# A nanobody interface with toxin Y4kP

The target is the bacterial toxin Y4kP.

Target sequence: MKIVWSRKALGDLSAIRAYIARDNPAAARRMVLHLVETLETTLPGAPHIGRPGRIFGTREFVVTGTPYLVPYRVQNETIHLLRLYHGARRWPDAL

Starting nanobody (VHH): EVQLVESGGGVVQPGGSLRLSCVASRITISDLLLAWYRQTPGNQRDWLATIGTSGNTVYADSVKGRFTVSRDNAKNTVYLQMNSLRPEDTALYYCRDFIEDYWGQGTLVTVSS

Folding the sequences together gives this model.
């Protein structure tokens, strides 16, 4: 099954990198690699592994070993990554 | 040193086509999460399209159906095929990698009569 990165998910990934890199550029790189690798290797083989999301029609996957939660949608044999949120942060009412 | 280099920009008439290239050096293109952006003077860079590590693509509504992203792993290159070009497509075009956080230098596309 295929993965597609939405504009907002790419923006979130960039923001995560920028936030961590202020204090530790090497850790920022490692986090980005871990997030991308985990999502790209896990979801295609188990597209329903995430719990039902708080937004109708979405699922949520927590990336192991990180505080990040990824809302996604499975549609037309494709996994659409919608956002990457820090799990301790307040979510907006809509994605 | 890792670099992304765009090329293929130029002057084209409305309705014409161009193919842009983004060549990676010292890194394997298929390991990258790449996107194409464009920028007009005085504005932020606008996202156009993304190609994932698996080769899957997504497009901004403004270019969907006219622009196509492809990848040639043997040449370590990502392409942006631009068809049915319009004057509003005039911009500096960039490729960006989200894995190693690199930007290319940009290649200028001018669509003019």
């Amino acid at each position: 099954m295929k993965i597609v990165w939405s504009r907002k998910a790419l923006g979130d990934l960039s923001a995560i990198r920028a936030y961590i890199a202020r204090d530790n550029p090497a850790a920022a790189r490692r986090m980005v690699l871990h997030l991308v690798e985990t999502l790209e290797t896990t979801l295609p083989g188990a597209p329903h592994i995430g719990r039902p999301g708080r937004i109708f029609g979405t699922r949520e996957f927590v990336v192991t070993g990180t505080p990040y939660l990824v809302p996604y949608r499975v549609q037309n044999e494709t996994i659409h990554l919608l956002r990457l949120y820090h799990g301790a942060r307040r979510w907006p009412d809509a994605l | 040193e890792v670099q992304l280099v765009e090329s293929g920009g130029g002057v084209v008439q409305p309705g014409g086509s161009l193919r842009l290239s983004c060549v990676a050096s010292r890194i394997t293109i298929s390991d990258l999460l790449l996107a194409w952006y464009r920028q007009t003077p005085g504005n932020q860079r606008d996202w156009l399209a993304t190609i994932g590590t698996s080769g899957n693509t997504v497009y901004a509504d403004s270019v969907k159906g006219r622009f196509t992203v492809s990848r040639d792993n043997a040449k370590n290159t990502v392409y942006l095929q631009m068809n049915s070009l319009r004057p509003e497509d005039t911009a500096l075009y960039y490729c960006r990698d989200f894995i190693e956080d690199y930007w290319g230098q940009g290649t200028l596309v001018t669509v003019s009569s």

Every structure and every statement about binding here comes from computation, not from experiment.

## The CDR loops around target Leu10 and Arg17

The first design combines Leu33Phe in CDR1 with Asn56Tyr in CDR2 (numbering is sequential along each chain) and is predicted to weaken binding greatly. In the starting nanobody, Leu33 rests against target Trp5 and Leu10, while Asn56 touches target Lys2 and hydrogen-bonds to the backbone of target Ile3. The variant has no reliable pose, so crowding by the new rings is only a possible explanation.

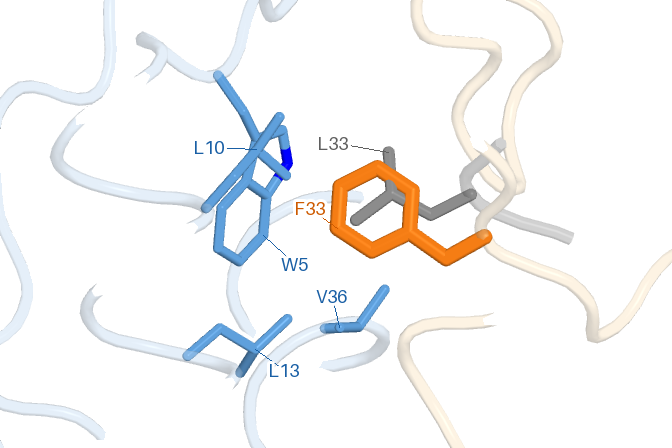
Leu33Phe beside target Trp5, Leu10, Leu13 and Val36, with the old side chain gray, the new one orange and the target residues blue. These views use one predicted model apiece and draw its polar contacts as dashes; the text follows the consensus of the predictions, so the two can differ.

In CDR3, Phe98Leu, Ile99Val and Glu100Trp together bring a large predicted weakening. Originally, binder Phe98 meets target Leu10, Ile99 lies against target Leu33 and Val36 while its backbone bonds to target Arg17, and Glu100 forms a salt bridge with target Arg29. The new residues cannot be placed with confidence, leaving the cause unresolved.

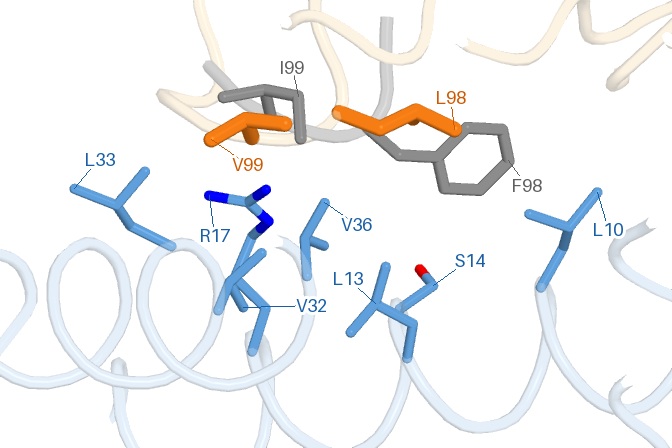
Ile99Val and Phe98Leu near target Leu10, Arg17, Leu33 and Val36.

With Thr50Tyr, Ser54Tyr and Phe98Trp, binding is predicted to weaken sharply. Binder Thr50 and Phe98 both contact target Leu10, whereas Ser54 only grazes target Ile3 and Glu40. Enlarging two neighbours of the same leucine may overfill the space, although there is no dependable complex to confirm this.

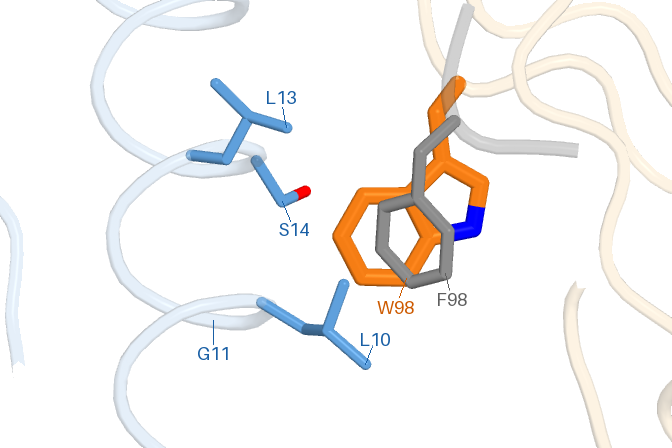
Phe98Trp beside target Leu10, Gly11, Leu13 and Ser14.

Thr57Asp, Arg96Tyr and Ile99Phe are predicted to weaken binding severely. They add a charge near target Val4, remove the arginine that hydrogen-bonds to target Ser14, and put a ring where isoleucine meets target Leu33 and Val36. The resulting pose is uncertain, and any of the three could contribute.

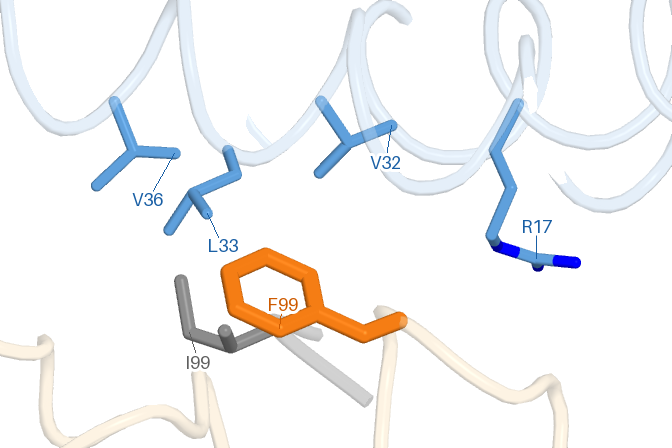
Ile99Phe among target Arg17, Val32, Leu33 and Val36.

Pairing Asn56Val with Ile99Tyr gives much weaker predicted binding. Valine lacks the amide with which binder Asn56 bonds to the target strand at Ile3, and tyrosine may be too bulky for the aliphatic patch at target Leu33 and Val36. No trustworthy arrangement emerges to test either idea.

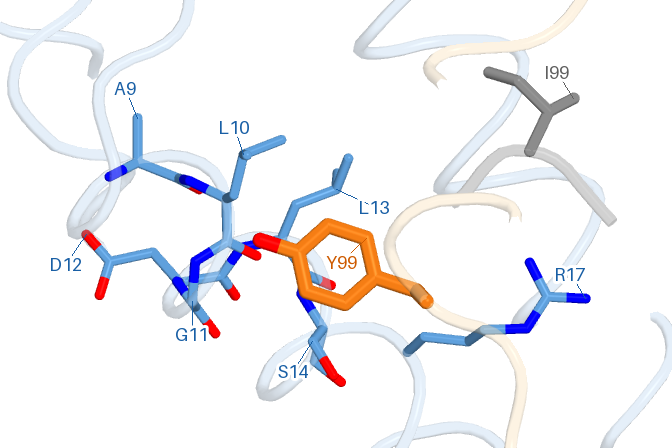
Ile99Tyr laid onto the earlier design's pose, with target Ala9 through Ser14 and Arg17.

The replacements Phe98Leu and Ile99Val, now without a change at position 100, are predicted to weaken binding greatly. Both trim hydrophobic side chains facing the target helices, and the nanobody again has no well-defined placement. Trp100 is therefore not needed to explain the earlier loss with this pair.

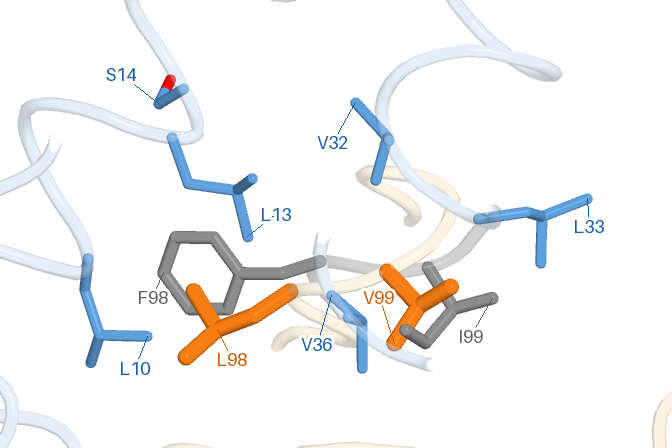
Ile99Val and Phe98Leu laid onto the earlier design's pose, near target Leu10, Leu13, Leu33 and Val36.

Thr50Met with Asn56Gln is predicted to weaken binding, though less drastically. Both lengthen a side chain already in contact, the first with target Leu10 and the second with target Lys2 and Ile3. The extra reach may disturb the fit, but the new geometry is unreliable. The starting nanobody remains the best design so far.

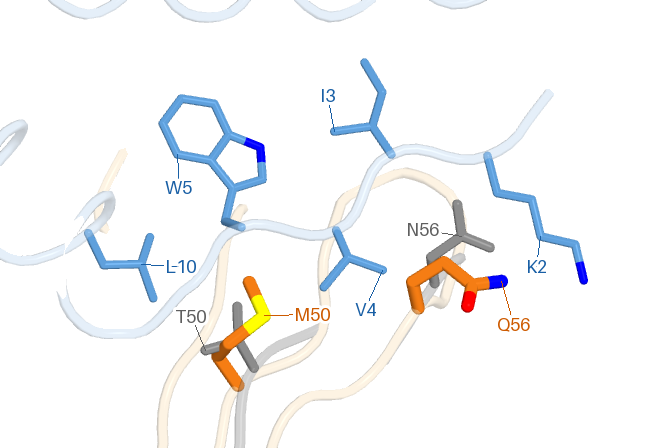
Asn56Gln and Thr50Met beside target Lys2 through Trp5 and Leu10.

## The target strand and the helix from Arg29 to Glu40

Val58Asn, Ile99Val and Glu100Trp together are predicted to strengthen binding greatly. Binder Asn58 keeps valine's contact with target Val4 and adds a hydrogen bond to the backbone of target Trp5, as suits an amide beside a strand. Binder Val99 retains the backbone bond to target Arg17 and the contact with target Leu33, exchanging target Val36 for Arg29 and Val32. Binder Trp100 gives up the salt bridge but still lies against target Arg29, and its backbone now bonds to target Arg17.

Elsewhere, binder Leu33 reaches target Val36, Trp47 reaches target Leu10, and the Thr53 backbone bonds to target Glu40. No single replacement can take the credit, and all three are carried forward.

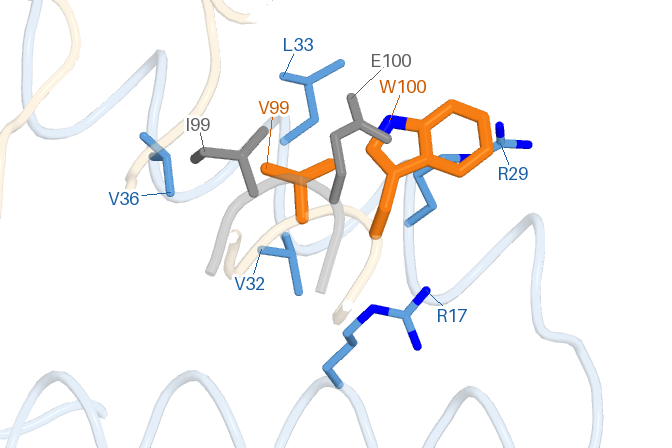
Ile99Val and Glu100Trp with target Arg17, Arg29, Val32, Leu33 and Val36.

On this background, Asp31Asn, Thr53Ala and the reversion Val99Ile are predicted to weaken binding markedly. Binder Asn31 largely withdraws from target Leu33, and Ile99 shifts from target Arg29 back to Val36. Binder Ala53 keeps its backbone bond to target Glu40 but has no hydroxyl to offer, and Asn56 also loses a bond to that glutamate. The thinner polar network plausibly contributes.

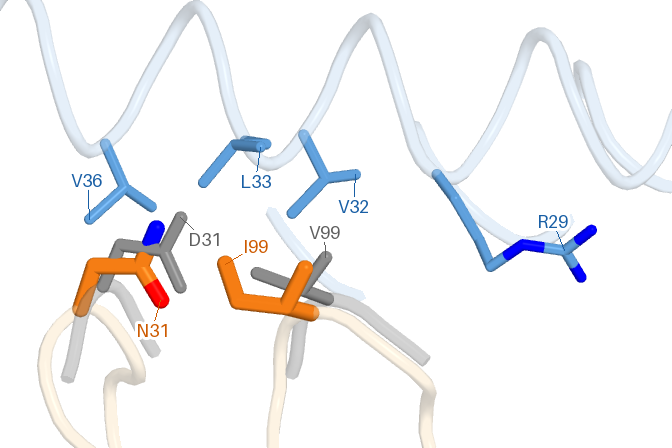
Val99Ile and Asp31Asn near target Arg29, Val32, Leu33 and Val36.

Predicted binding strengthens with Ser54Thr and Asp101Ser. The contacts do not explain why: binder position 54 still only brushes target Glu40, and position 101 still rests on target Arg17. This becomes the best design so far.

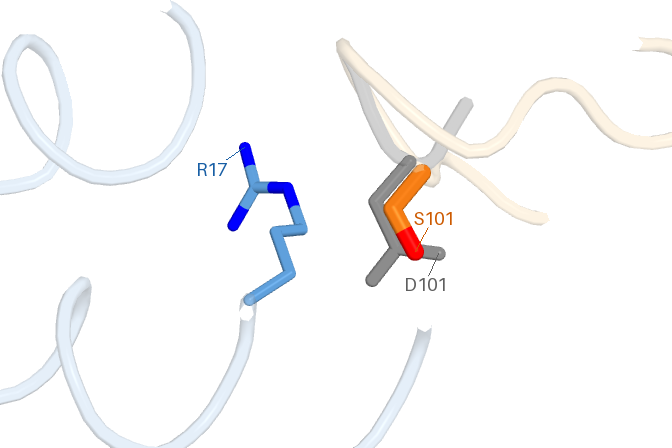
Asp101Ser beside target Arg17.

Adding Gly52Arg, Thr57Met and Ser101Thr is predicted to weaken binding substantially. Binder Gly52 and Thr57 have only glancing contacts, with target Glu40 and with target Lys2 and Val4 respectively, while Ser101 touches target Arg17. Arginine could in principle pair with the glutamate, but the variant yields no credible pose.

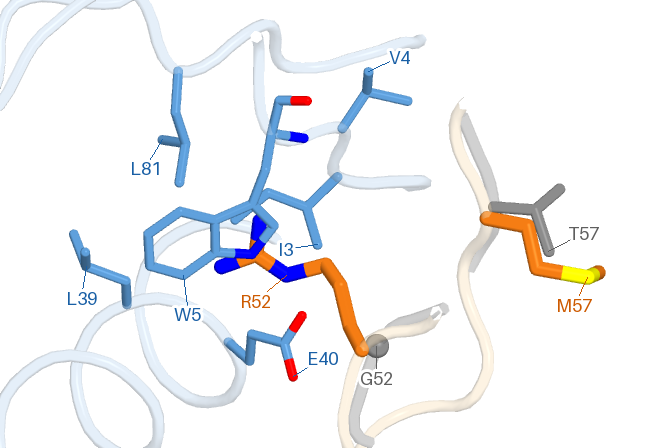
Gly52Arg and Thr57Met laid onto the earlier design's pose, near target Ile3, Val4, Trp5 and Glu40.

A design carrying Leu33Ile, Gly52Leu and Trp100Asp has much weaker predicted binding. Binder Leu52 reaches target Trp5 and Val36, but Ile33 gives up the close packing of the former leucine, and Asp100 loses both the contact with target Arg29 and the backbone bond to target Arg17. Binder Thr50 also leaves target Leu10, and Thr53 its bonds to target Glu40. Gains such as a salt bridge from binder Asp97 to target Arg29 apparently do not compensate.

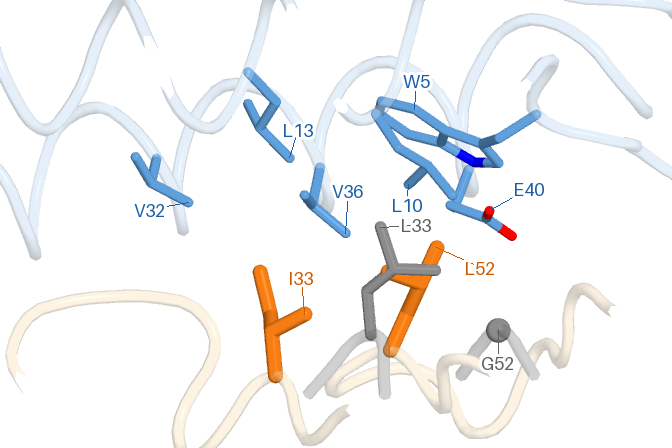
Leu33Ile and Gly52Leu among target Trp5, Leu10, Val36 and Glu40.

When Leu33Ile and Gly52Leu come with Phe98Leu, binding is predicted to strengthen. Binder Leu52 lies against target Trp5, Val36 and Glu40, seemingly taking over from position 33, which now makes only light contact. Binder Leu98 trades target Leu10 for Ser14, keeps target Leu13 and adds a backbone bond to target Arg17. Binder Thr54 replaces Thr53 in bonding to target Glu40, and framework Asp46 gains a salt bridge with target Arg7.

All three replacements are kept. Each has also appeared in a losing design, which suggests that their value depends on the accompanying residues.

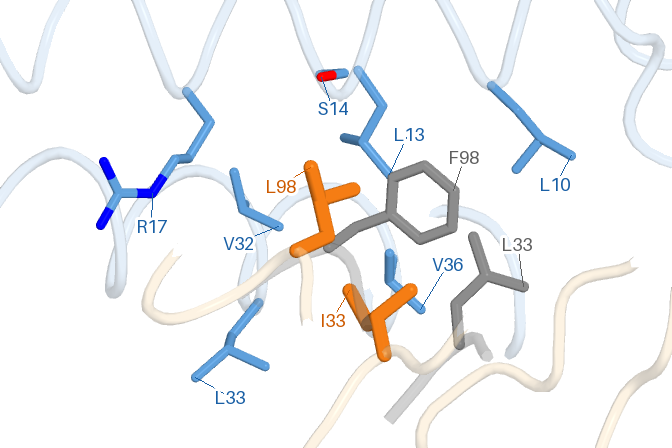
Phe98Leu and Leu33Ile with target Leu10, Leu13, Ser14, Arg17 and Val36.

## CDR1, CDR3 and the target arginines

Ile29Val, Leu34Val and Trp100Asp are predicted to weaken binding greatly. Binder positions 29 and 34 make no lasting target contact before or after. Binder Asp100 forms a salt bridge with target Arg29 but loses the tryptophan's packing there and the backbone bond to target Arg17. The links from binder Asp46 to target Arg7, Arg96 to target Ser14 and Leu98 to target Leu13 also disappear.

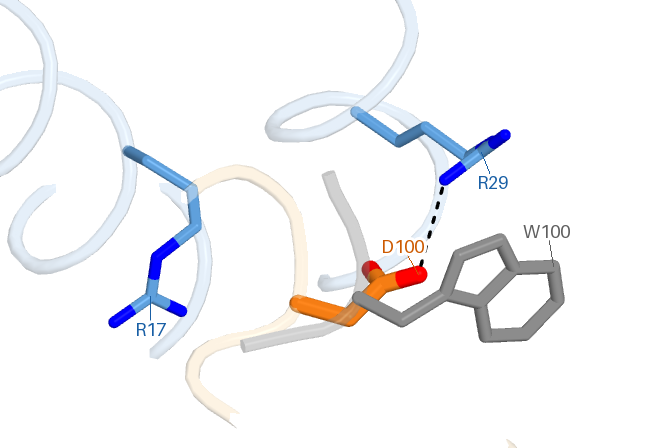
Trp100Asp beside target Arg17 and Arg29.

Combining Trp100Asp with Thr28Ser and Leu34Ile likewise produces a large predicted weakening. The CDR1 replacements again have no persistent target contact. The same salt bridge forms, while binder Leu98 loses its packing against target Leu13 and Ser14. The shared aspartate is the likeliest cause, suggesting that a broad ring serves better here than an opposite charge, although binder position 34 also changes in both designs.

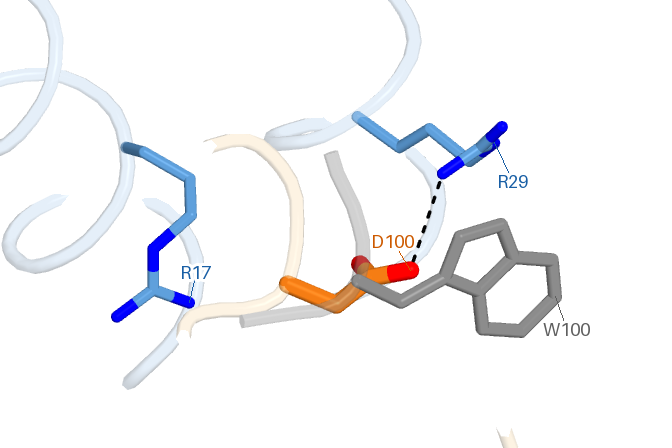
Trp100Asp in this design, with target Arg17 and Arg29.

With Ile33Met and Leu98Thr, binding is predicted to weaken sharply. Binder Met33 gains contact with target Leu13, but the shorter, polar Thr98 no longer reaches that residue and only skims target Ser14 and Arg17, without the backbone bond. Binder Arg96 also loses its bond to target Ser14, consistent with a loosened CDR3.

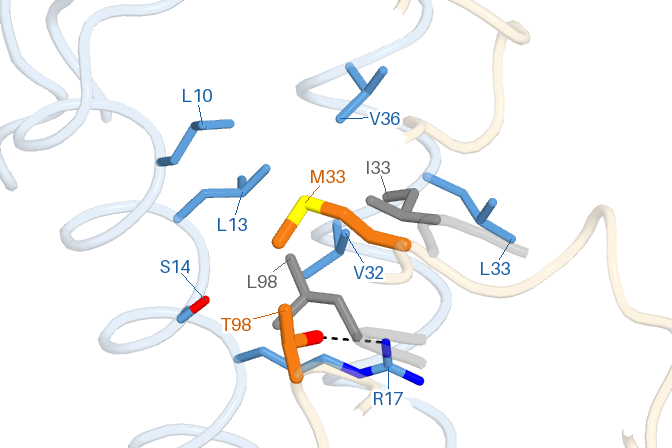
Leu98Thr and Ile33Met near target Leu13, Ser14, Arg17 and Val36.

Thr28Ser, Leu98Met and Trp100Asp are predicted to weaken binding severely. Binder Ser28 has no stable target contact, Met98 makes only faint contacts where leucine sat closely, and Asp100 again trades packing and a backbone bond for the salt bridge. A new backbone bond from binder Asp31 to target Arg29 appears insufficient to offset this.

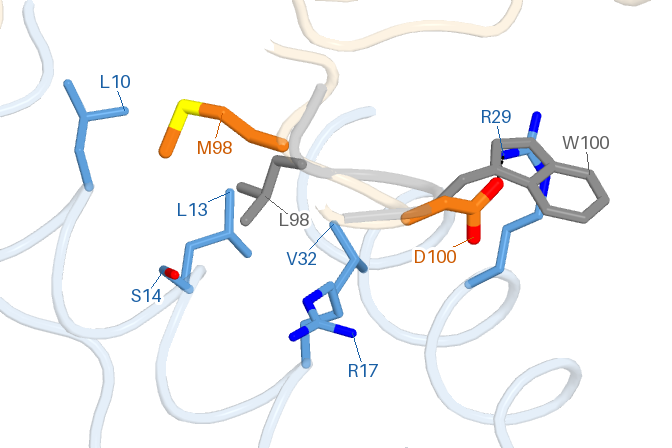
Leu98Met and Trp100Asp with target Leu10, Ser14, Arg17 and Arg29.

Leu98Phe, Trp100Asp and Ser101Asp weaken predicted binding, though less than the other Asp100 designs do. Binder Phe98 keeps only the contact with target Ser14, and positions 98 to 100 all lose their backbone bonds to target Arg17. Binder Asp100 pairs with target Arg29, while Asp101 adds a salt bridge to target Arg17 that may soften the loss.

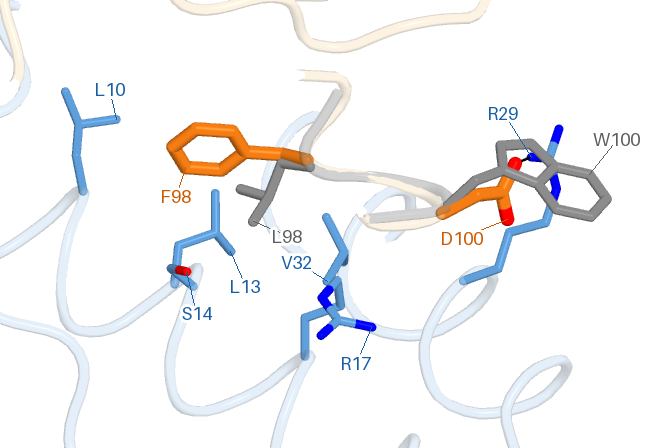
Leu98Phe and Trp100Asp with target Leu13, Ser14, Arg17 and Arg29.

## CDR2 between target Ile3 and Glu40

Thr53Ser with Asn56Arg is predicted to weaken binding greatly. In the best design so far, binder Thr53 scarcely meets the target, whereas Asn56 hydrogen-bonds to both the backbone of target Ile3 and target Glu40. Losing this compact bridge is the more plausible cause, but the variant's placement is too uncertain to show it.

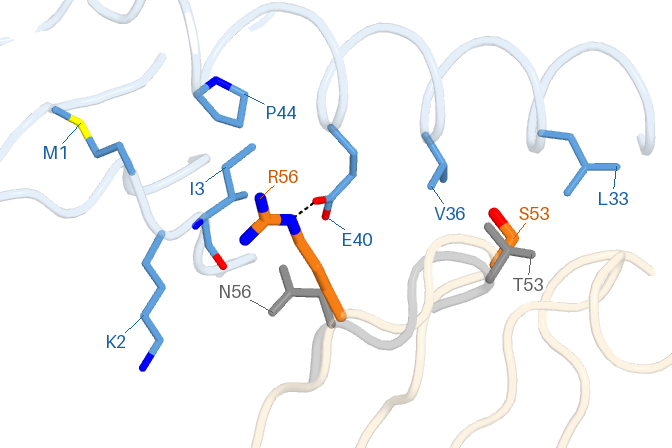
Asn56Arg and Thr53Ser near target Lys2, Ile3, Val36 and Glu40.

## The interface as a whole

The best design overall carries Leu33Ile, Gly52Leu, Ser54Thr, Val58Asn, Phe98Leu, Ile99Val, Glu100Trp and Asp101Ser. Its interface is modelled with confidence, and it is predicted to bind much more strongly than the starting nanobody.

Final sequence: EVQLVESGGGVVQPGGSLRLSCVASRITISDLILAWYRQTPGNQRDWLATILTTGNTNYADSVKGRFTVSRDNAKNTVYLQMNSLRPEDTALYYCRDLVWSYWGQGTLVTVSS

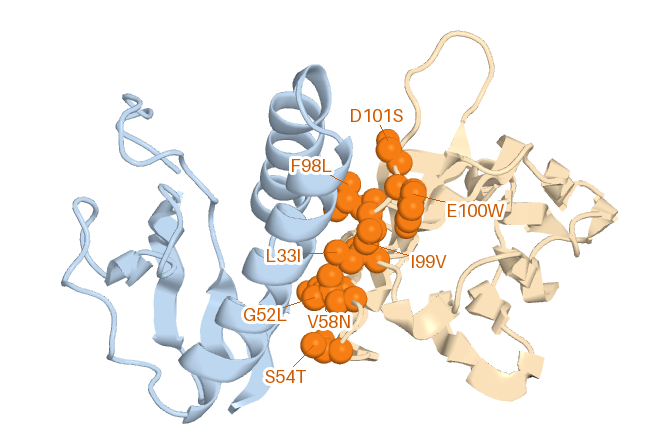
The whole final complex, with the target pale blue, the binder pale orange and the side chains that differ from the start as orange spheres.

In CDR2, the predictions favor compact polar residues around a hydrophobic contact. Binder Asn56 and Asn58 bond to the backbone of the target strand, Thr54 and Asn56 engage target Glu40, and Leu52, in company with Ile33, covers target Trp5 and Val36. Nearby, binder Trp47 and Thr50 rest on target Leu10, and Asp46 pairs with target Arg7.

In CDR3, they favor a loop whose backbone at positions 98 to 100 bonds to target Arg17. The preferred combination has leucine at 98 against target Leu13 and Ser14, valine at 99 against target Arg29 and Leu33, and tryptophan at 100 against target Arg29. These are flanked by binder Arg96, bonding to target Ser14, and a small serine at 101.

The predictions argue against aspartate at binder position 100, even when it forms a salt bridge, and against replacing Asn56, placing aromatic rings at 99, or putting threonine or methionine at 98. Because every design changes several residues together, these preferences are best supported as combinations.